Nanobody design against an archaeal RelE/StbE family toxin

The target is an archaeal addiction module toxin of the RelE/StbE family, or possibly one domain of it.

Target sequence: MSFDIVLTAESEKFIKKCDKQIRNRIIKSLRKLEKEPESGKPLTSILTGLWSLRIGGYRAIYQIKNSELIVVVIKIGHRKNVY

Starting nanobody, numbered sequentially along the chain, as is the target: QVQLVQSGGGLVQAGGSLRLSCAASVRDSSIIKWGWYRQAPGKQRELVADIWRGGLAFYADSGKGRFTISRDNAKNTVYLQMNRLKPEDTAVYYCHALVDGPNFQFAWGQGTQVTVSS

The two are predicted to dock like this:
């Protein structure tokens, strides 16, 4: 089953500001979620229902919407700042 | 209900260029992501390029550096500019759109044949 990746305005803006090499790495990592949306870490506590994917020095926070077959990438940032 | 109508394509000699077009029945502002895919005989359909609402583009390795995806908001149209075509680019090309709404919808174009002769 294949999912589509939806980027929020904030996530897209973050990726666009990255160097081309880093941008490509982030997008390739996110595309793995198209086939394996549960390959990240499920978050807990007040963030229950969200997921985290580590991408080198970066981290993406995302939500899986199974009924719509989409992965919404809510936020991307440097690991220190993304929470 | 979203309809995607493709144009462009055809036969071209290796080294040549083609521009594919895909027009939507909905406004471009409703489209979260446009994509171009291709399918060669005996192969699975594969991504060629995507472009998100904010203009962020991604290219698969096969066409990287030779292909450019772009969108025209006023015409509700996505383009794929293909330069320095190779016989290996021969395939049926499909446009794809993910459309915003109460339930996300997606649509595929009818496909267009691109044939690159050596």
């Amino acid at each position: 089953m294949s999912f589509d990746i939806v980027l929020t305005a904030e996530s897209e803006k973050f990726i666009k500001k990255c160097d081309k090499q880093i941008r490509n790495r982030i997008i390739k990592s996110l595309r793995k979620l198209e086939k394996e949306p549960e390959s990240g870490k499920p978050l807990t506590s007040i963030l229950t229902g969200l997921w985290s994917l580590r991408i080198g020095g970066y981290r993406a926070i995302y939500q899986i919407k199974n009924s719509e077959l989409i992965v919404v990438v809510i936020k991307i940032g440097h690991r220190k700042n993304v929470y | 209900q979203v309809q995607l109508v493709q144009s462009g394509g055809g036969l071209v000699q290796a080294g040549g260029s083609l521009r594919l077009s895909c027009a939507a029945s909905v406004r471009d502002s409703s489209i979260i992501k446009w994509g171009w895919y291709r399918q060669a005989p005996g192969k699975q359909r594969e991504l060629v390029a995507d472009i998100w609402r904010g203009g962020l583009a991604f290219y698969a390795d096969s066409g990287k550096g030779r292909f450019t995806i772009s969108r025209d908001n006023a015409k509700n149209t996505v383009y794929l500019q293909m330069n320095r075509l190779k016989p290996e680019d021969t395939a049926v090309y499909y446009c794809h759109a993910l459309v915003d709404g109460p339930n996300f919808q997606f649509a595929w174009g009818q496909g267009t044949q691109v044939t690159v002769s050596s």

All structures and binding effects here are computed estimates that have yet to be confirmed by experiment.

Round 1. Changing F to Y at position 58, in CDR2, left predicted binding essentially unchanged. F58 lay against target helix residues I27, K28 and R31. Tyrosine kept I27 and R31 but not K28, which suggested that the K28 contact was dispensable and the hydroxyl added little. The starting design remained the running best.

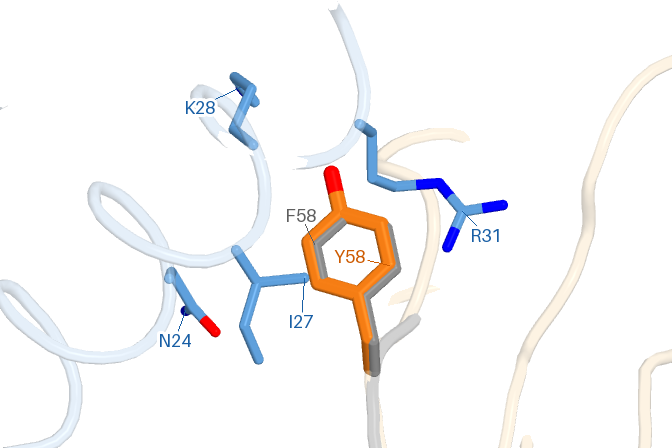
F to Y at position 58 near target I27, K28 and R31, with the old side chain gray, the new one orange and target residues blue. Each close-up shows one of several predicted models, with close polar atoms joined by dashes; the description keeps to bonds found in a majority of the models.

Round 2. With F to Y at position 104, in CDR3, predicted affinity was higher, and this became the running best. Both rings packed against target E68 and I70, so the contacts did not explain the gain. A hydroxyl may simply suit this partly charged surface.

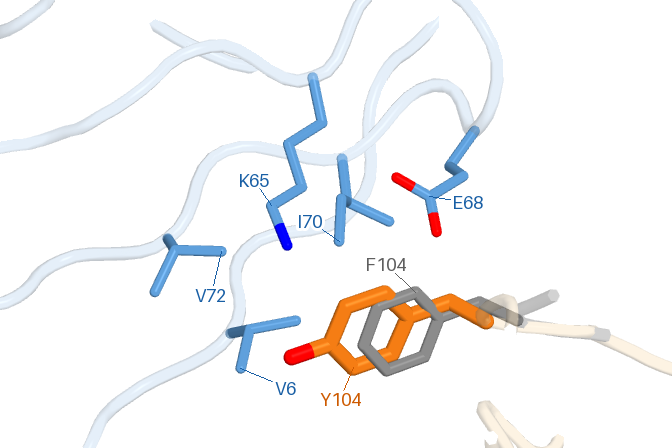
F to Y at position 104, with target V6, K65, E68, I70 and V72.

Round 3. The substitution of R to H at position 53, in CDR2, made no appreciable difference in silico and was not kept. Either side chain only grazed target E12, so the arginine's charge apparently contributed little.

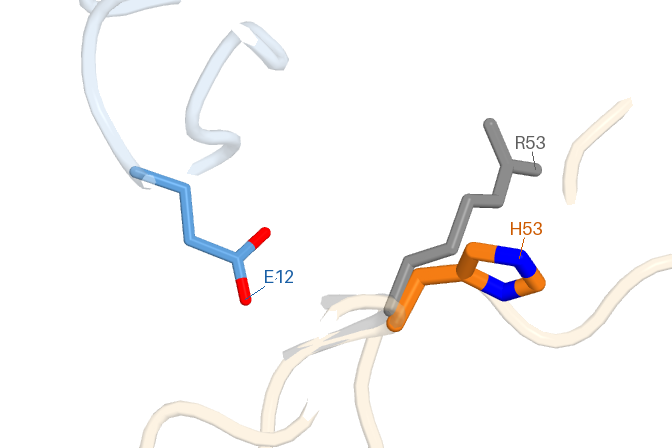
R to H at position 53, beside target E12.

Round 4. Predicted binding was sharply reduced by F to R at position 58, and the variant was dropped. It could not be placed reliably on the target. Plausibly, replacing the ring that covered target I27, K28 and R31 with a positive side chain set up repulsion from that basic stretch of helix.

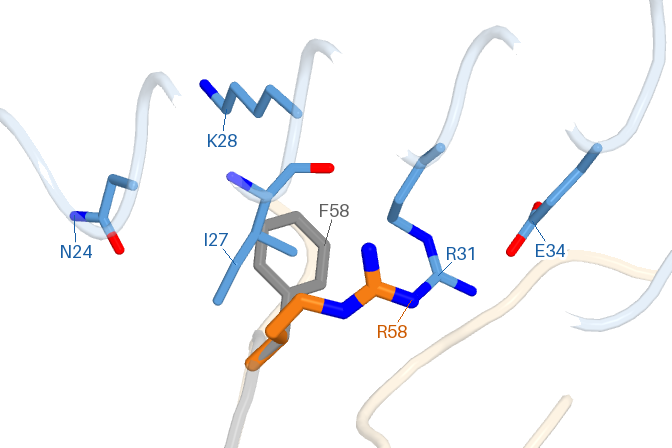
F to R at position 58, laid onto the earlier design's pose, with target I27, K28, R31 and E34.

Round 5. The variant with L to K at position 98, in CDR3, outperformed the running best in silico and replaced it. Leucine had rested on target I70, whereas lysine lay against target D4 and formed a salt bridge with it. Engaging this acidic strand residue was probably worth more than the hydrophobic contact given up.

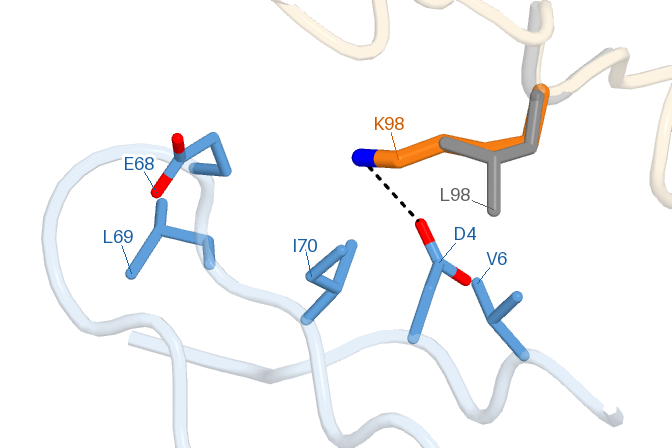
L to K at position 98, with target D4, V6, E68 and I70.

Round 6. Combining N to L at position 103 with Y to I at position 104 gave much lower predicted affinity, and neither was kept. N103 had brushed target E68, while leucine found no consistent partner. I104 lost the tyrosine's packing on E68 and only skimmed I70. Binder D50 also ceased to sit near the like-charged target E34. This round alone could not apportion the loss between the substitutions.

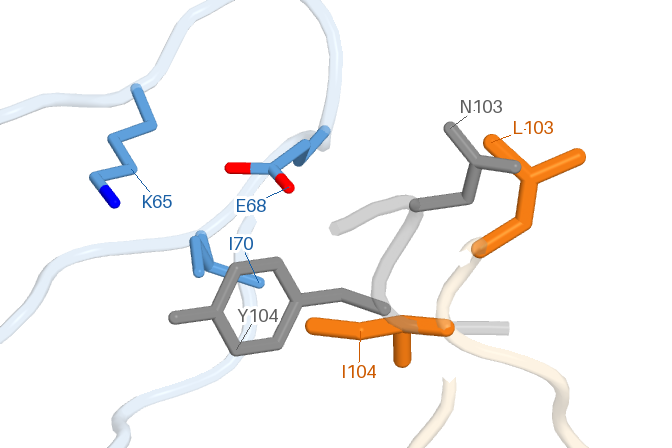
N to L at position 103 and Y to I at position 104, with target K65, E68 and I70.

Round 7. On its own, Y to I at position 104 was also expected to give a far weaker binder and was discarded. No dependable binding pose emerged. This substitution was therefore enough for a large loss, perhaps because a short, branched side chain could not lie across target E68 and I70 as a flat ring did.

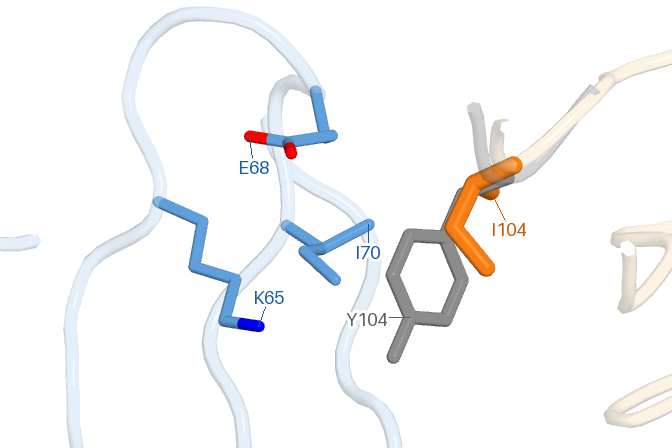
Y to I at position 104, laid onto the earlier design's pose, with target K65, E68 and I70.

Round 8. Changing L to S at position 56, in CDR2, greatly reduced predicted binding, so leucine stayed. L56 had nestled among target helix residues E12, I15, K16, R23 and I27, with its backbone hydrogen-bonded to E12. The serine variant's placement was uncertain. A small polar side chain presumably left unfilled the pocket formed by the isoleucines and the aliphatic stems of the charged residues.

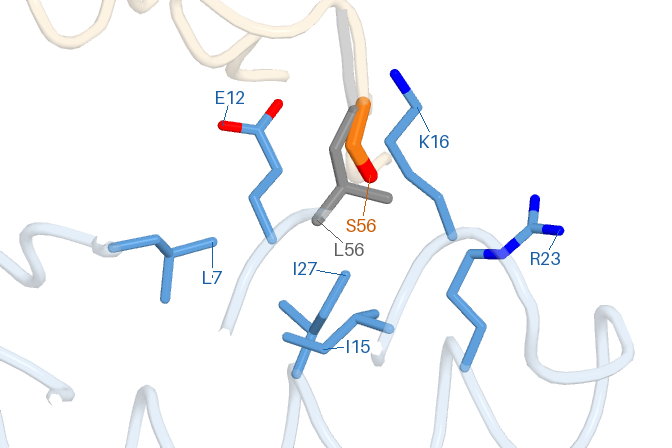
L to S at position 56, laid onto the earlier design's pose, with target E12, I15, K16, R23 and I27.

Round 9. A design pairing L to F at position 56 with A to G at position 57 underperformed in silico and was set aside. F56 kept the leucine's packing partners and reached target L7, but lost the backbone hydrogen bond to E12. G57 gave up a light touch on I27. Binder W52 and G54 lost their hydrogen bonds to target I5 and K16, although W52 gained packing on R31 and binder K33 no longer sat near that like charge. The larger ring, the more flexible glycine or both may have displaced the loop.

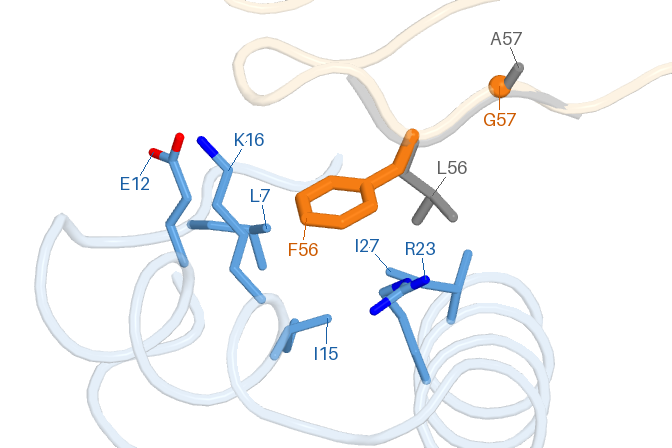
L to F at position 56 and A to G at position 57, the old binder laid onto the new pose, with target L7, E12, I15, K16, R23 and I27.

Round 10. Tried again, now alongside Y104 and K98, F to Y at position 58 still left predicted binding about the same. As before, tyrosine held target I27 and R31 and released K28. The running best kept F58.

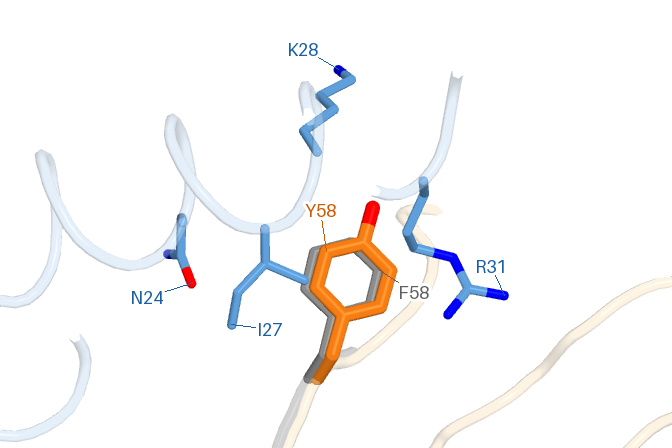
F to Y at position 58, with target N24, I27, K28 and R31.

Round 11. Making I to V at position 32, in CDR1, together with Y to W at position 104 left predicted affinity level, and neither was adopted. The shorter V32 loosened its hold on target V6, while W104 reached V6 and retained E68 and I70. Binder W52 lost packing on target I5. Gains and losses may have cancelled, but the substitutions were not tested separately.

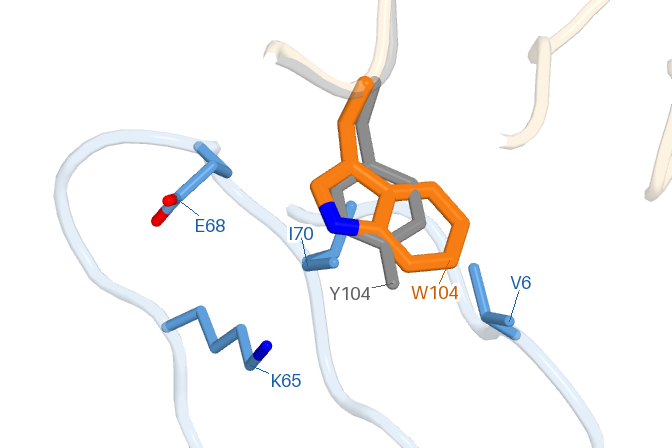
Y to W at position 104, with target V6, K65, E68 and I70.

Round 12. The variant with F to L at position 58 badly underperformed in silico and was dropped. Leucine reached target I27 but neither K28 nor R31, and binder L56 lost its own contact with I27. Binder K33 moved clear of R31's like charge, which did not compensate. Since tyrosine had released K28 harmlessly, the likelier cost was losing a ring against R31, where an aromatic face can favor arginine's flat, charged end.

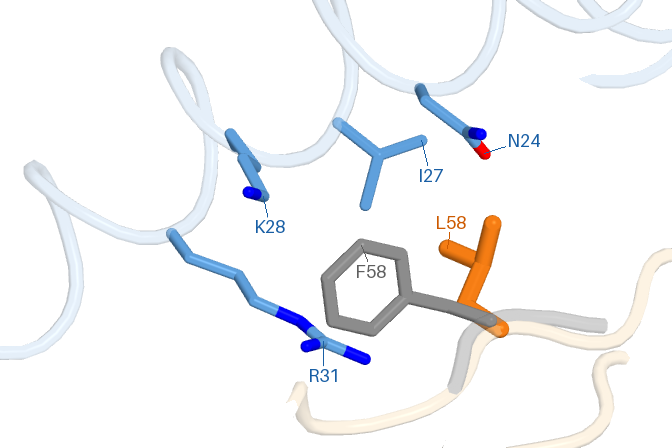
F to L at position 58, with target I27, K28 and R31.

Round 13. Predicted affinity was lower with Y to G at position 104, so tyrosine was retained. Glycine lost target I70 and kept only a glancing contact with E68, again suggesting that the ring mattered. The loss was smaller than with isoleucine, a difference the contacts did not explain.

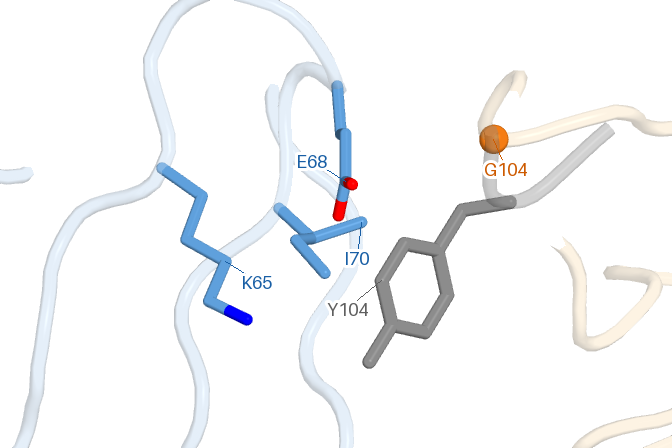
Y to G at position 104, with target K65, E68 and I70.

Round 14. Together, R to A at position 53 and K to V at position 98 improved predicted binding, and both entered the running best. A53, like the arginine, was marginal to target E12. V98 gave up the salt bridge to target D4 but still packed against it. Binder H96 gained a hydrogen bond to D4, K33 gained one to the target's I5 backbone, and Y104 reached target K65, while W52 lost packing on I5. The binder may have settled better against the strands, though neither substitution could be credited alone.

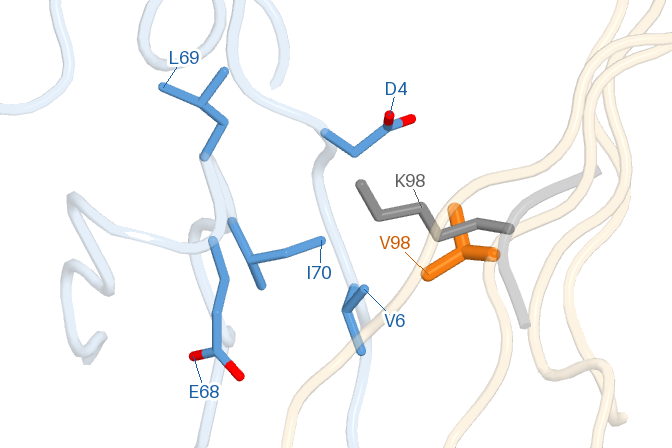
K to V at position 98, with target D4, V6, E68 and I70.

Round 15. With V to W at position 98, the design was expected to be a much weaker binder, and valine stayed. Tryptophan hydrogen-bonded to target D4 and packed on D4 and I70, but binder H96 lost its bond to D4 and F106 lost its packing there. Binder D50 also exchanged an unfavorable proximity to target E34 for one to D4. The bulky ring seemed to make its contacts at its neighbors' expense.

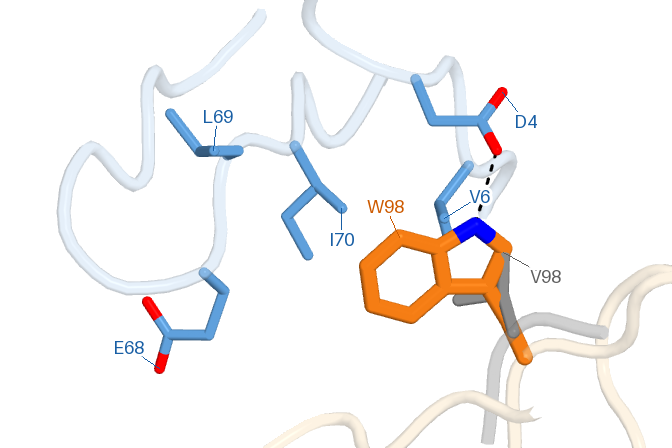
V to W at position 98, with target D4, V6, E68 and I70.

Round 16. Changing F to A at position 106, in CDR3, raised predicted affinity and gave a new running best. The phenylalanine had packed on target D4, E68 and I70, whereas alanine only brushed D4. However, binder H96 now packed on D4 and V98 on I70. Removing the ring probably relieved crowding and let those residues approach the strands.

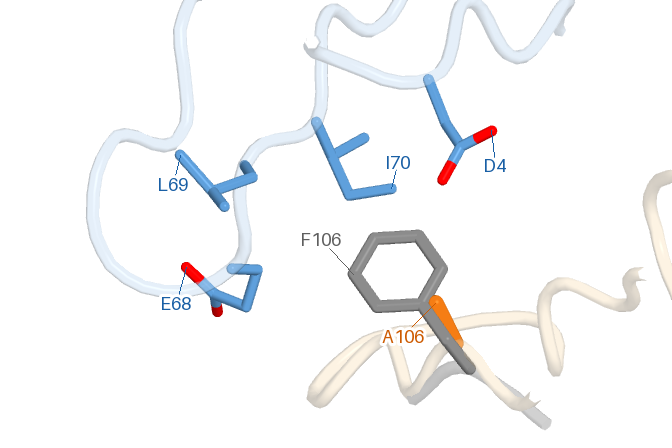
F to A at position 106, with target D4, E68 and I70.

Round 17. Predicted binding was reduced by V to L at position 98, which was not carried forward. Valine had contacted target D4, V6 and I70, but leucine kept only D4. Binder H96 lost both its hydrogen bond and its packing with D4, and Y104 lost target V6. As with tryptophan, a bulkier hydrophobic side chain appeared to disturb the surrounding fit.

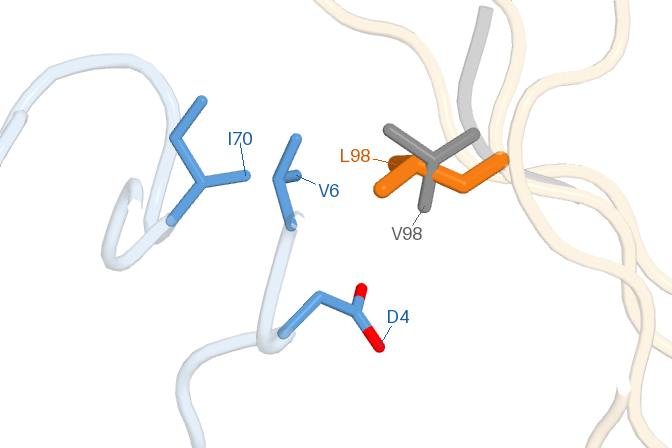
V to L at position 98, with target D4, V6 and I70.

Round 18. The variant with F to W at position 58 performed about as well in silico as the running best, which kept F58. Like tyrosine, tryptophan covered target I27 and R31 without K28, supporting the inference that this site needed an aromatic ring but was indifferent to which.

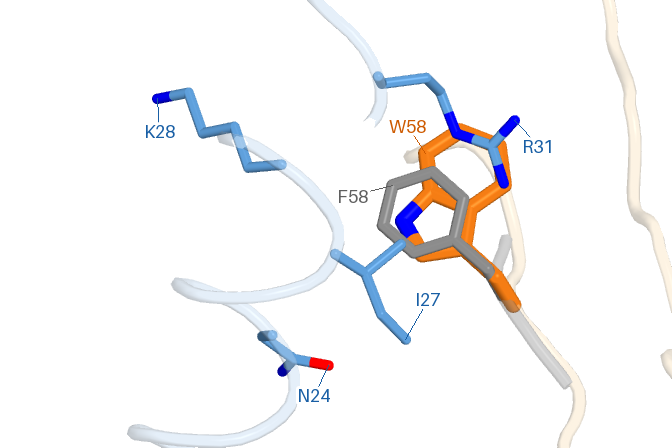
F to W at position 58, with target I27, K28 and R31.

Round 19. Changing P to F at position 102, in CDR3, left predicted affinity essentially unchanged and was not kept. Proline had grazed target E68, and phenylalanine made no lasting contact. Binder W52 gained packing on target I27, N103 gained packing on E68, and D61 formed a salt bridge with K28, while V98 lost I70. These shifts brought no net predicted benefit.

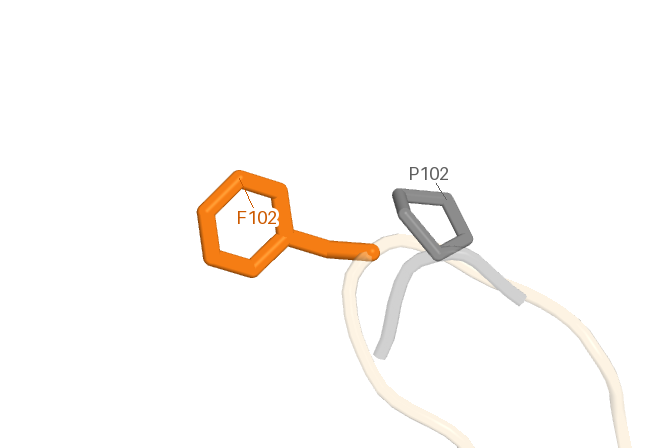
P to F at position 102, with no target residue close enough to be drawn.

The best design overall came from round 16. Relative to the start, it carried R to A at position 53, L to V at position 98, F to Y at position 104 and F to A at position 106. It was expected to be a far stronger binder, and its interface was modelled with confidence.

Final nanobody: QVQLVQSGGGLVQAGGSLRLSCAASVRDSSIIKWGWYRQAPGKQRELVADIWAGGLAFYADSGKGRFTISRDNAKNTVYLQMNRLKPEDTAVYYCHAVVDGPNYQAAWGQGTQVTVSS

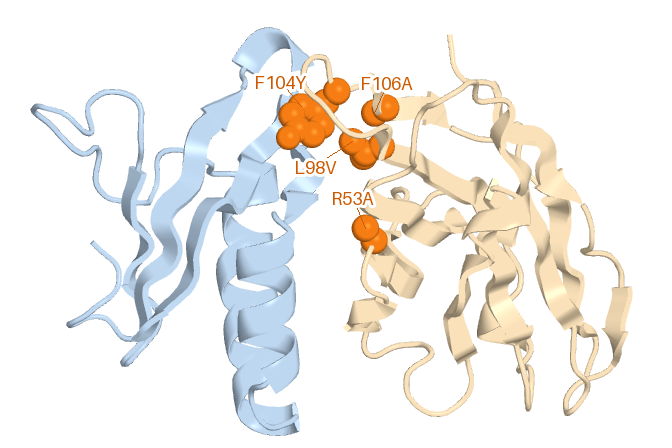
The whole final complex, with the target pale blue, the binder pale orange and side chains that differ from the start as orange spheres.

Against the target's helices, the predictions favored leucine at binder position 56, filling the pocket around target I15 and I27, and an aromatic ring at position 58 over I27 and R31. Position 53 needed no charge. Other contacts here came from binder residues that were never varied: the G54 and G55 backbones bonded to target E12, G54 also bonded to K16, and L47 and D50 met R31 through packing and a salt bridge, respectively.

Against the target's strands, the predictions favored an aromatic residue at binder position 104, where the final tyrosine covered target V6, K65, I70 and V72. They also favored a compact valine at 98 and a small alanine at 106, which seemed to leave room for binder H96 to engage target D4. Binder I32 packed on V6, K33 formed a salt bridge with D4, and both K33 and W52 hydrogen-bonded to the I5 backbone.

The predictions argued against serine at binder position 56, the pairing of F56 with G57, arginine or leucine at 58, isoleucine or glycine at 104, and bulky hydrophobic residues at 98 or 106. Near target D4, they favored side chains that left room for their neighbors over those that made more contacts themselves.